Mutating a minibinder against a NifU domain protein

The target is a Campylobacterota protein containing a NifU C-terminal domain, a fold associated with iron-sulfur cluster assembly.

Target sequence: MENQTTQNKTASFKELPFEEKWNAIEKAIDEGIRQFLVMDGGNLEIIDIKENGDFIDVYIRYMGACVGCASATTGTLFGIEHTLRERLGEQNIRVLPI

Starting binder, 69 residues: NPLSRAELLRELRRFLQNPPEREFFEAMVEGYRQGVEGGRISPEEFERSFRSAFMREMARVVRFVLENQ

A model of the two together, with the target as the first chain:
């Protein structure tokens, strides 16, 4: 089920119900990002997803050695954002650490 | 005991043989573009974003590629 909802040509990521958006974001992270964070000694979790105007804001929490170090997480943040935008076909995704 | 630079570069070459690893490399490139070229962090801060010797070497490759484009 979760593998098919983001692949439908008549439904876009932005139009998905909340639960399906969450599952699609989690899948994109699991497939494109998480193994590389783990390789570097860290990880992340999704805390919340909010629609703010045209944006879809994905709130994450970093885990591991770089928790609370803004400069150490900035390069990774933009990379995660890029991967989500590309895999989900949605350029208005913002990734926000808390 | 850290790996030598030659060993790290061989591992990086092997890493980039696979599509998911190349996708992650592209993500690192975009992280550099938005972070460093966007004026939010220095190139040195970008490299320090990565903790393992392997990932730091990959970050140096990204920096080299973009600085010599």
């Amino acid at each position: 089920m979760e593998n098919q909802t983001t692949q439908n040509k008549t439904a876009s990521f932005k139009e998905l119900p909340f639960e399906e958006k969450w599952n699609a974001i989690e899948k994109a992270i699991d497939e494109g990002i998480r193994q590389f964070l783990v390789m570097d000694g860290g990880n992340l979790e999704i805390i919340d997803i909010k629609e703010n105007g045209d944006f879809i804001d994905v709130y994450i929490r970093y885990m591991g050695a770089c928790v609370g170090c803004a400069s150490a997480t900035t390069g990774t943040l933009f990379g995660i954002e890029h991967t989500l935008r590309e895999r989900l076909g949605e350029q208005n995704i913002r990734v926000l650490p808390i | 005991n850290p790996l030598s630079r030659a060993e790290l570069l061989r591992e990086l070459r092997r890493f980039l043989q696979n599509p998911p690893e190349r996708e992650f490399f592209e993500a690192m490139v975009e992280g550099y573009r938005q972070g460093v070229e966007g004026g939010r962090i220095s190139p040195e801060e970008f490299e320090r974003s990565f903790r393992s010797a392997f990932m730091r070497e990959m970050a140096r490759v990204v920096r080299f590629v973009l600085e010599n484009q």

The site is largely helical, with target Phe36, Met39 and Asp40 in one stretch and Thr74 to Arg87 in another. All structures and outcomes here are computed rather than measured, each effect coming from a comparison of predicted interfaces. Every variant is made from and compared with the incumbent, the best design so far, and mutations carry forward only where stated.

1. What do F24M and E45G do, given that binder Phe24 rests on target Ile33 and Phe36, while binder Glu45 grazes target Ser71? Result: Predicted binding is reduced, and the binder cannot be placed reliably. Lost aromatic packing may be responsible, but the two mutations are not separated.

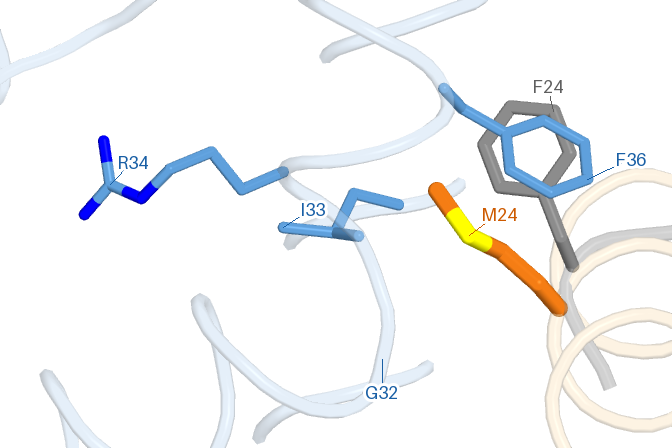
F24M beside target Ile33 and Phe36, with the old side chain gray, the new one orange and target residues blue. These views use one predicted model apiece and draw its polar contacts as dashes; the discussion ignores those that don't recur across predictions.

2. How does Q34R fare, replacing a glutamine in the binder's second helix that lies against target Phe78? Result: Predicted binding is greatly improved, and this variant becomes the incumbent. The arginine keeps the Phe78 contact and adds a salt bridge to target Glu81, which probably outweighs repulsion from nearby target Arg85.

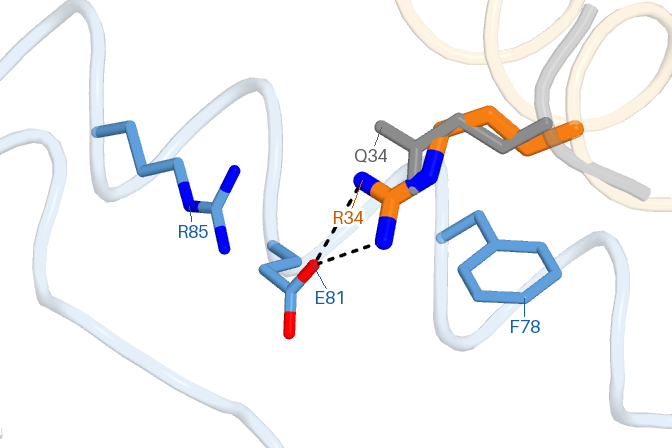
Q34R with target Phe78, Glu81 and Arg85.

3. What follows from F24W and M55Y, when both old residues contact target Phe36 and the methionine also meets target Met39 and Asp40? Result: Predicted binding is sharply reduced, with no dependable pose. One or both larger rings may crowd this patch.

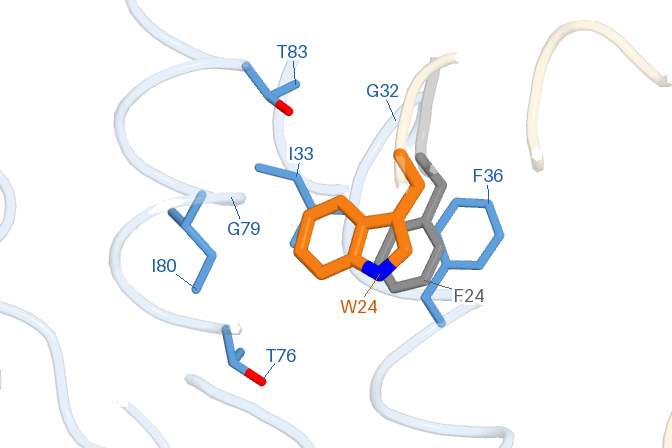
F24W among target Ile33, Phe36, Thr76 and Ile80.

4. What does R34N do to a binder arginine that spans target Phe78 and Glu81? Result: The variant has much reduced predicted binding and an uncertain placement. Asparagine is neutral and probably too short to replace either contact.

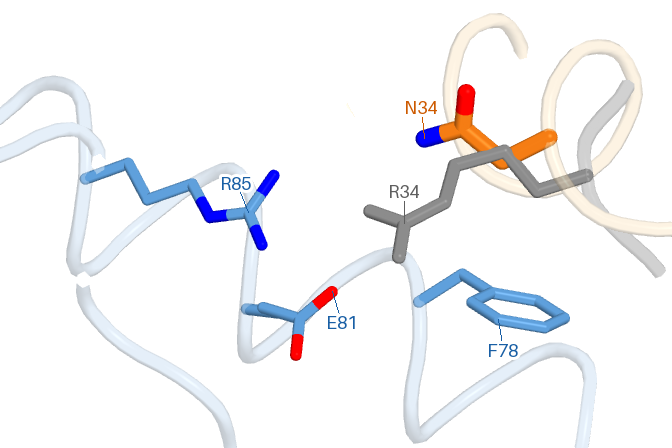
R34N near target Phe78, Glu81 and Arg85.

5. What about E26Y, where the binder's glutamate only brushes target His82? Result: Predicted binding is strongly reduced. The tyrosine finds no lasting partner, the binder shifts, and its Arg34 loses the salt bridge to target Glu81. That loss may contribute, though the contacts do not explain the shift.

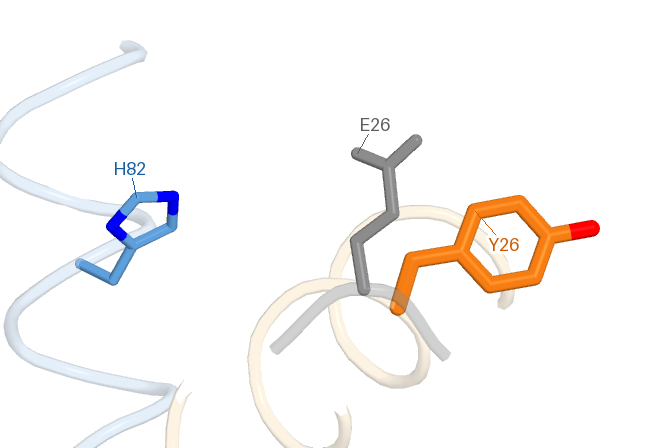
E26Y beside target His82.

6. How does R34M compare with the arginine, which leans on target Phe78 and pairs with Glu81? Result: Predicted binding is greatly reduced, and no reliable pose emerges. Methionine is long but cannot form a salt bridge, suggesting that hydrophobic reach alone is insufficient.

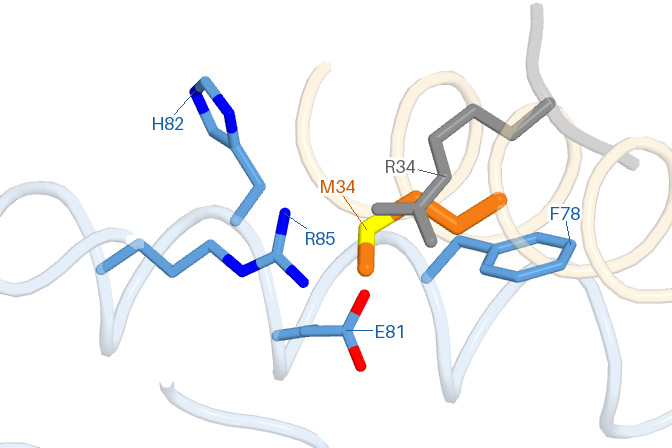
R34M laid onto the incumbent's pose, with target Phe78, Glu81, His82 and Arg85.

7. What happens with E23G and R40M, given that binder Glu23 forms a salt bridge with target Arg87 and binder Arg40 contacts target Phe78? Result: The pair leaves predicted binding severely reduced and the pose unresolved. Glycine removes a charge pair and may loosen the helix, though either mutation could contribute.

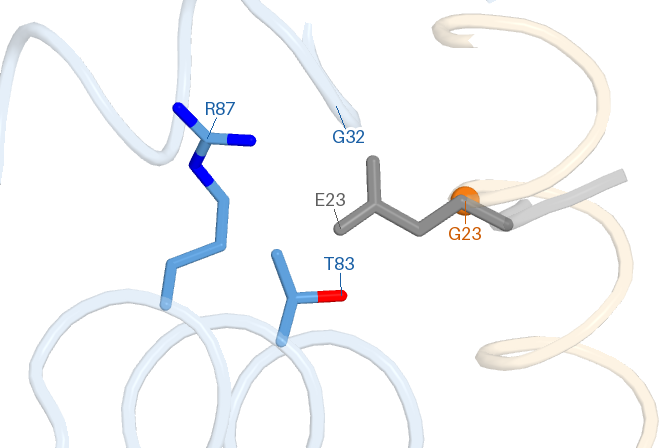
E23G with target Gly32, Thr83 and Arg87.

8. What is the effect of E45Q, at a glutamate in the binder's third helix that skims target Ser71 and Ala72? Result: Predicted binding is reduced. Glutamine still grazes Ser71, while binder Phe50 loses its packing against target Asp40. The local contacts offer no clear reason.

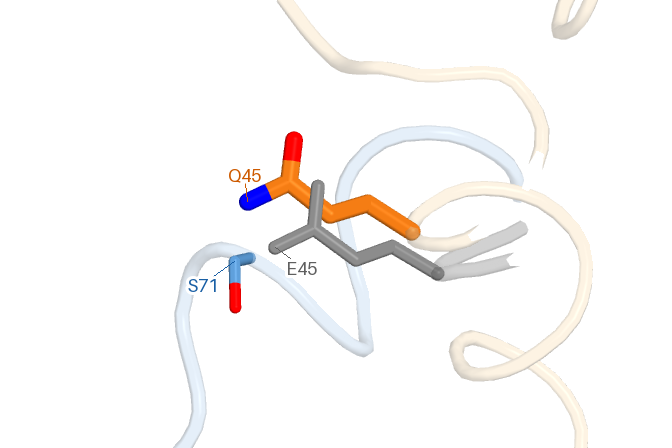
E45Q beside target Ser71.

9. How do G35A and S52D fare, when binder Gly35 lightly meets target Phe78 and binder Ser52 hydrogen-bonds to target Asp40 through backbone and side chain? Result: Predicted binding is heavily reduced, with no trustworthy placement. Repulsion between the new aspartate and Asp40 is plausible, but the alanine may matter too.

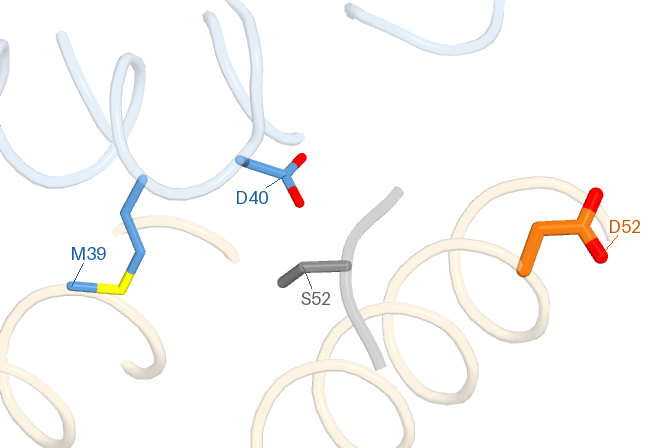
S52D laid onto the incumbent's pose, with target Met39 and Asp40.

10. What does I41N do to a binder loop whose isoleucine rests on target Ser71? Result: Predicted binding is greatly reduced. Asparagine only brushes target Thr74, and the binder moves, losing the packing of its Glu21, Glu23 and Glu30 on target Phe36, Arg87 and His82 despite new contacts elsewhere. The hydrophobic isoleucine may help seat the loop.

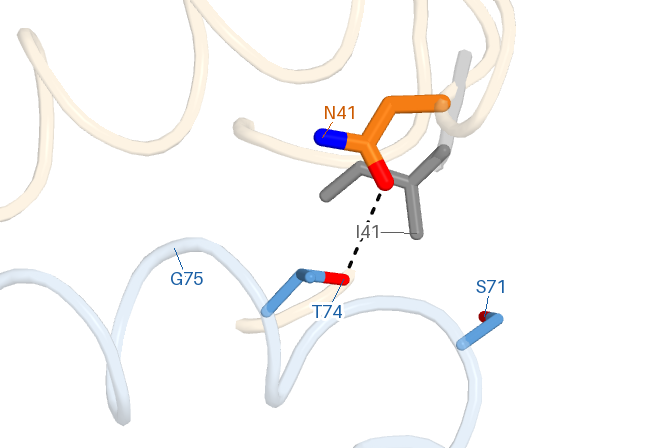
I41N with target Ser71, Thr74 and Gly75.

11. What comes of P20L and F50Y, where binder Pro20 skims target Gln35 and Phe36, and binder Phe50 lies against target Asp40? Result: Predicted binding is improved, and both mutations join the incumbent. Leucine packs against Phe36, while tyrosine lightly meets target Asp40 and Thr76. Added hydrophobic contact, the new hydroxyl or both could account for the gain.

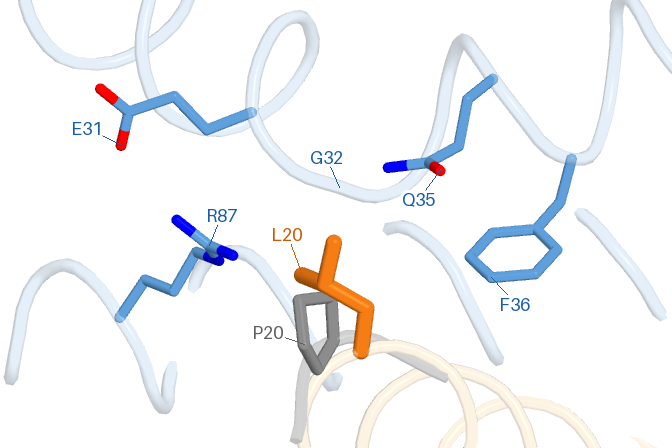
P20L near target Gln35, Phe36 and Arg87.

12. How does E30A fare, replacing a binder glutamate that sits against target His82? Result: With predicted binding improved, this becomes the incumbent. Alanine keeps the His82 contact, so the charge seems unnecessary, and its strong preference for helices may help.

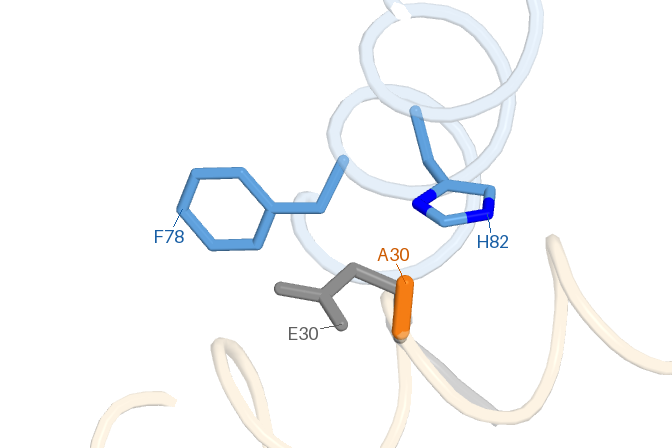
E30A with target Phe78 and His82.

13. What do R34Q and L66A do, given that binder Arg34 engages target Phe78 and Glu81, while binder Leu66 has no stable target contact? Result: Predicted binding is reduced. Glutamine keeps the packing but offers Glu81 a hydrogen bond in place of a salt bridge, and the alanine finds no steady partner. This agrees with variant 2, although L66A may contribute.

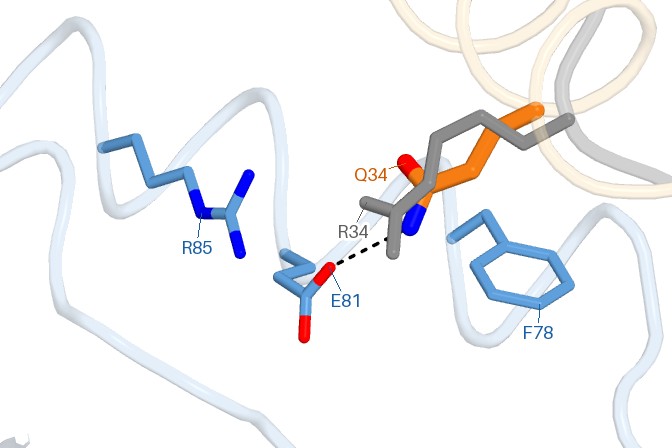
R34Q with target Phe78, Glu81 and Arg85.

14. What about Y50F and R51M, when binder Tyr50 now hydrogen-bonds to target Thr76 and the backbone of binder Arg51 bonds to target Asp40? Result: Predicted binding is sharply reduced. Phenylalanine loses the Thr76 bond, while methionine keeps the backbone bond and contacts target Asp40 and Ala65. The missing hydroxyl, the lost positive charge near Asp40 or both may be responsible.

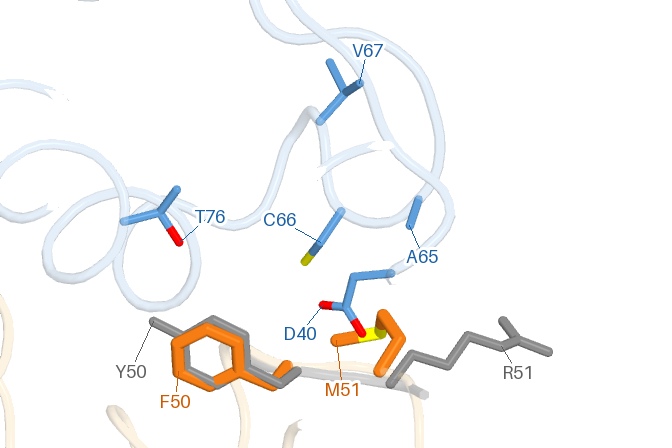
R51M and Y50F with target Asp40, Ala65, Cys66 and Thr76.

15. What follows from G31I and I41L, where binder Gly31 grazes target Gly75, Phe78 and Gly79, and binder Ile41 just reaches Gly75? Result: Predicted binding is much reduced, and the pose is uncertain. Glycines let helices approach closely, so isoleucine may not fit at position 31, though I41L is not tested alone.

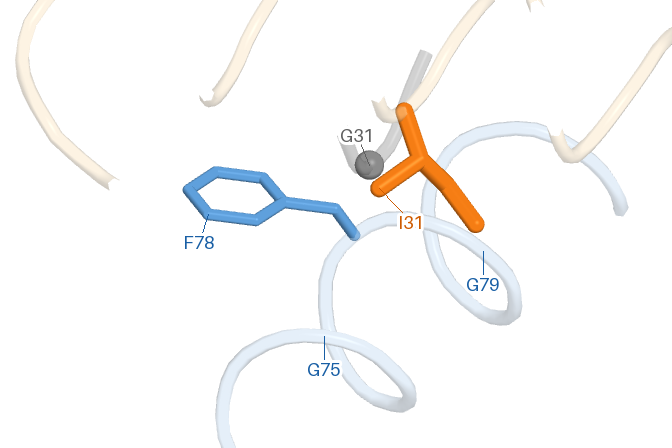
G31I facing target Gly75, Phe78 and Gly79.

16. How do G31Y and Y50F fare, replacing that same glycine and the binder tyrosine bonded to target Thr76? Result: Together they leave predicted binding greatly reduced, without a reliable pose. A ring could wedge the helices apart, but its effect cannot be separated from losing the hydroxyl at position 50.

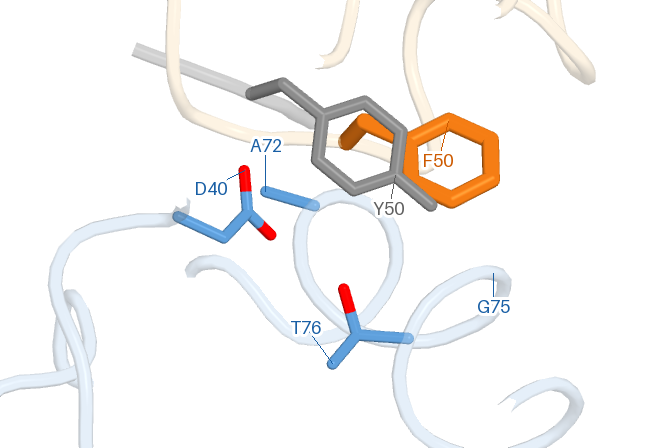
Y50F with target Asp40, Ala72, Gly75 and Thr76.

17. What does E21H do, where the binder's glutamate lightly touches target Phe36? Result: Predicted binding is essentially unchanged, so the incumbent stays. Histidine settles against Phe36 and binder Met55 gains contact with target Met39, but these extra contacts bring no evident benefit.

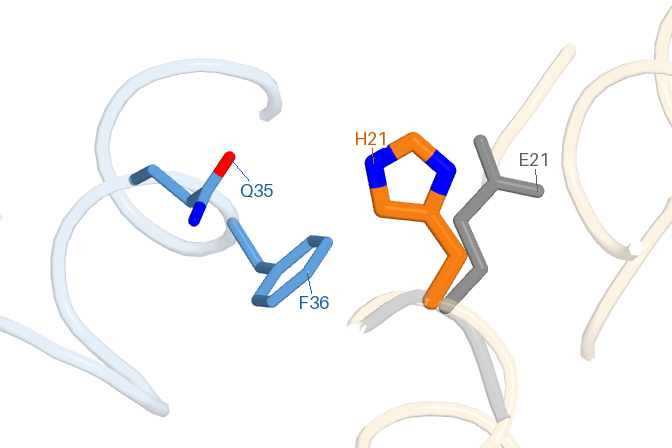
E21H beside target Gln35 and Phe36.

18. How does F24I compare with the binder phenylalanine that rests on target Phe36? Result: Predicted binding is reduced. Isoleucine still meets Phe36, and binder Glu23 gains contact with target Thr83. A branched aliphatic chain probably fills this space less well than a flat ring.

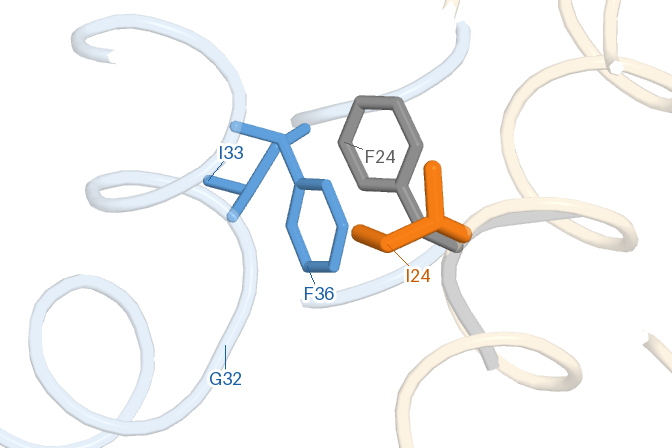
F24I with target Gly32, Ile33 and Phe36.

19. What does F24V do at that same contact with target Phe36? Result: Here predicted binding is strongly reduced. The contacts match those of the isoleucine variant, so the larger loss may reflect valine's smaller hydrophobic surface.

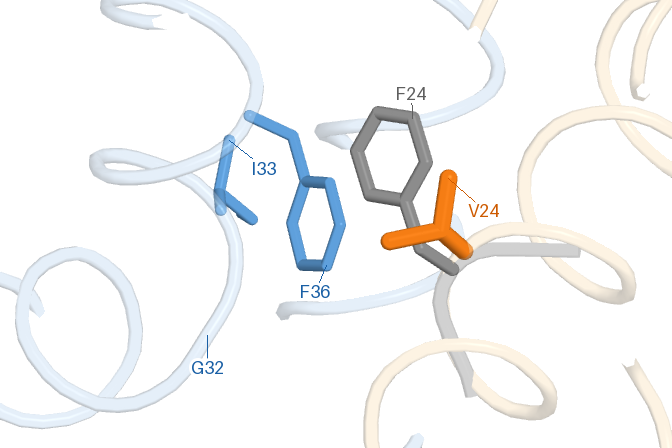
F24V with target Gly32, Ile33 and Phe36.

The best design overall is variant 12, which carries P20L, E30A, Q34R and F50Y. Its interface is confidently modelled, and its predicted binding is greatly improved over the start.

Final sequence: NPLSRAELLRELRRFLQNPLEREFFEAMVAGYRRGVEGGRISPEEFERSYRSAFMREMARVVRFVLENQ

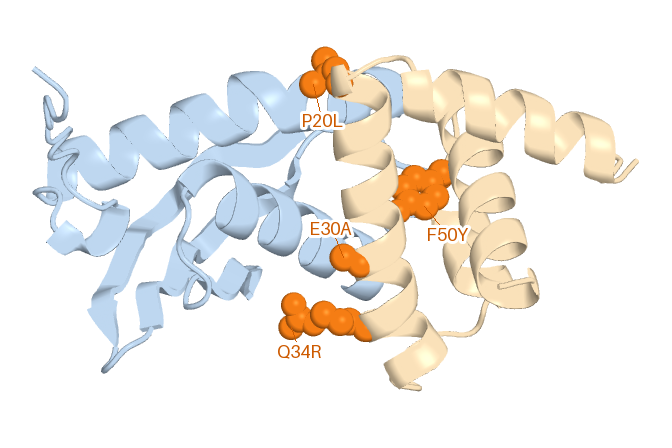
The final complex, with the target pale blue, the binder pale orange and side chains that differ from the start as orange spheres.

What does this target want from a binder? The predictions most clearly favor arginine at binder position 34, long enough to lie on target Phe78 and charged to pair with Glu81. Along the same helix, they prefer alanine to glutamate at 30, against target His82, and phenylalanine to smaller branched residues at 24, against target Phe36. Binder Leu20, Phe54 and Met55 complete the hydrophobic cover around Phe36.

Paired mutations give less certain support to binder Glu23 opposite target Arg87, binder Tyr50 bonded to target Thr76, and binder Arg51 and Ser52 at target Asp40. With the same caution, they argue against bulk at binder position 31, larger rings at 24 and 55, and an acid at 52. Single mutations disfavor tyrosine at 26, asparagine at 41 and glutamine at 45, so even positions with little target contact can affect predicted binding.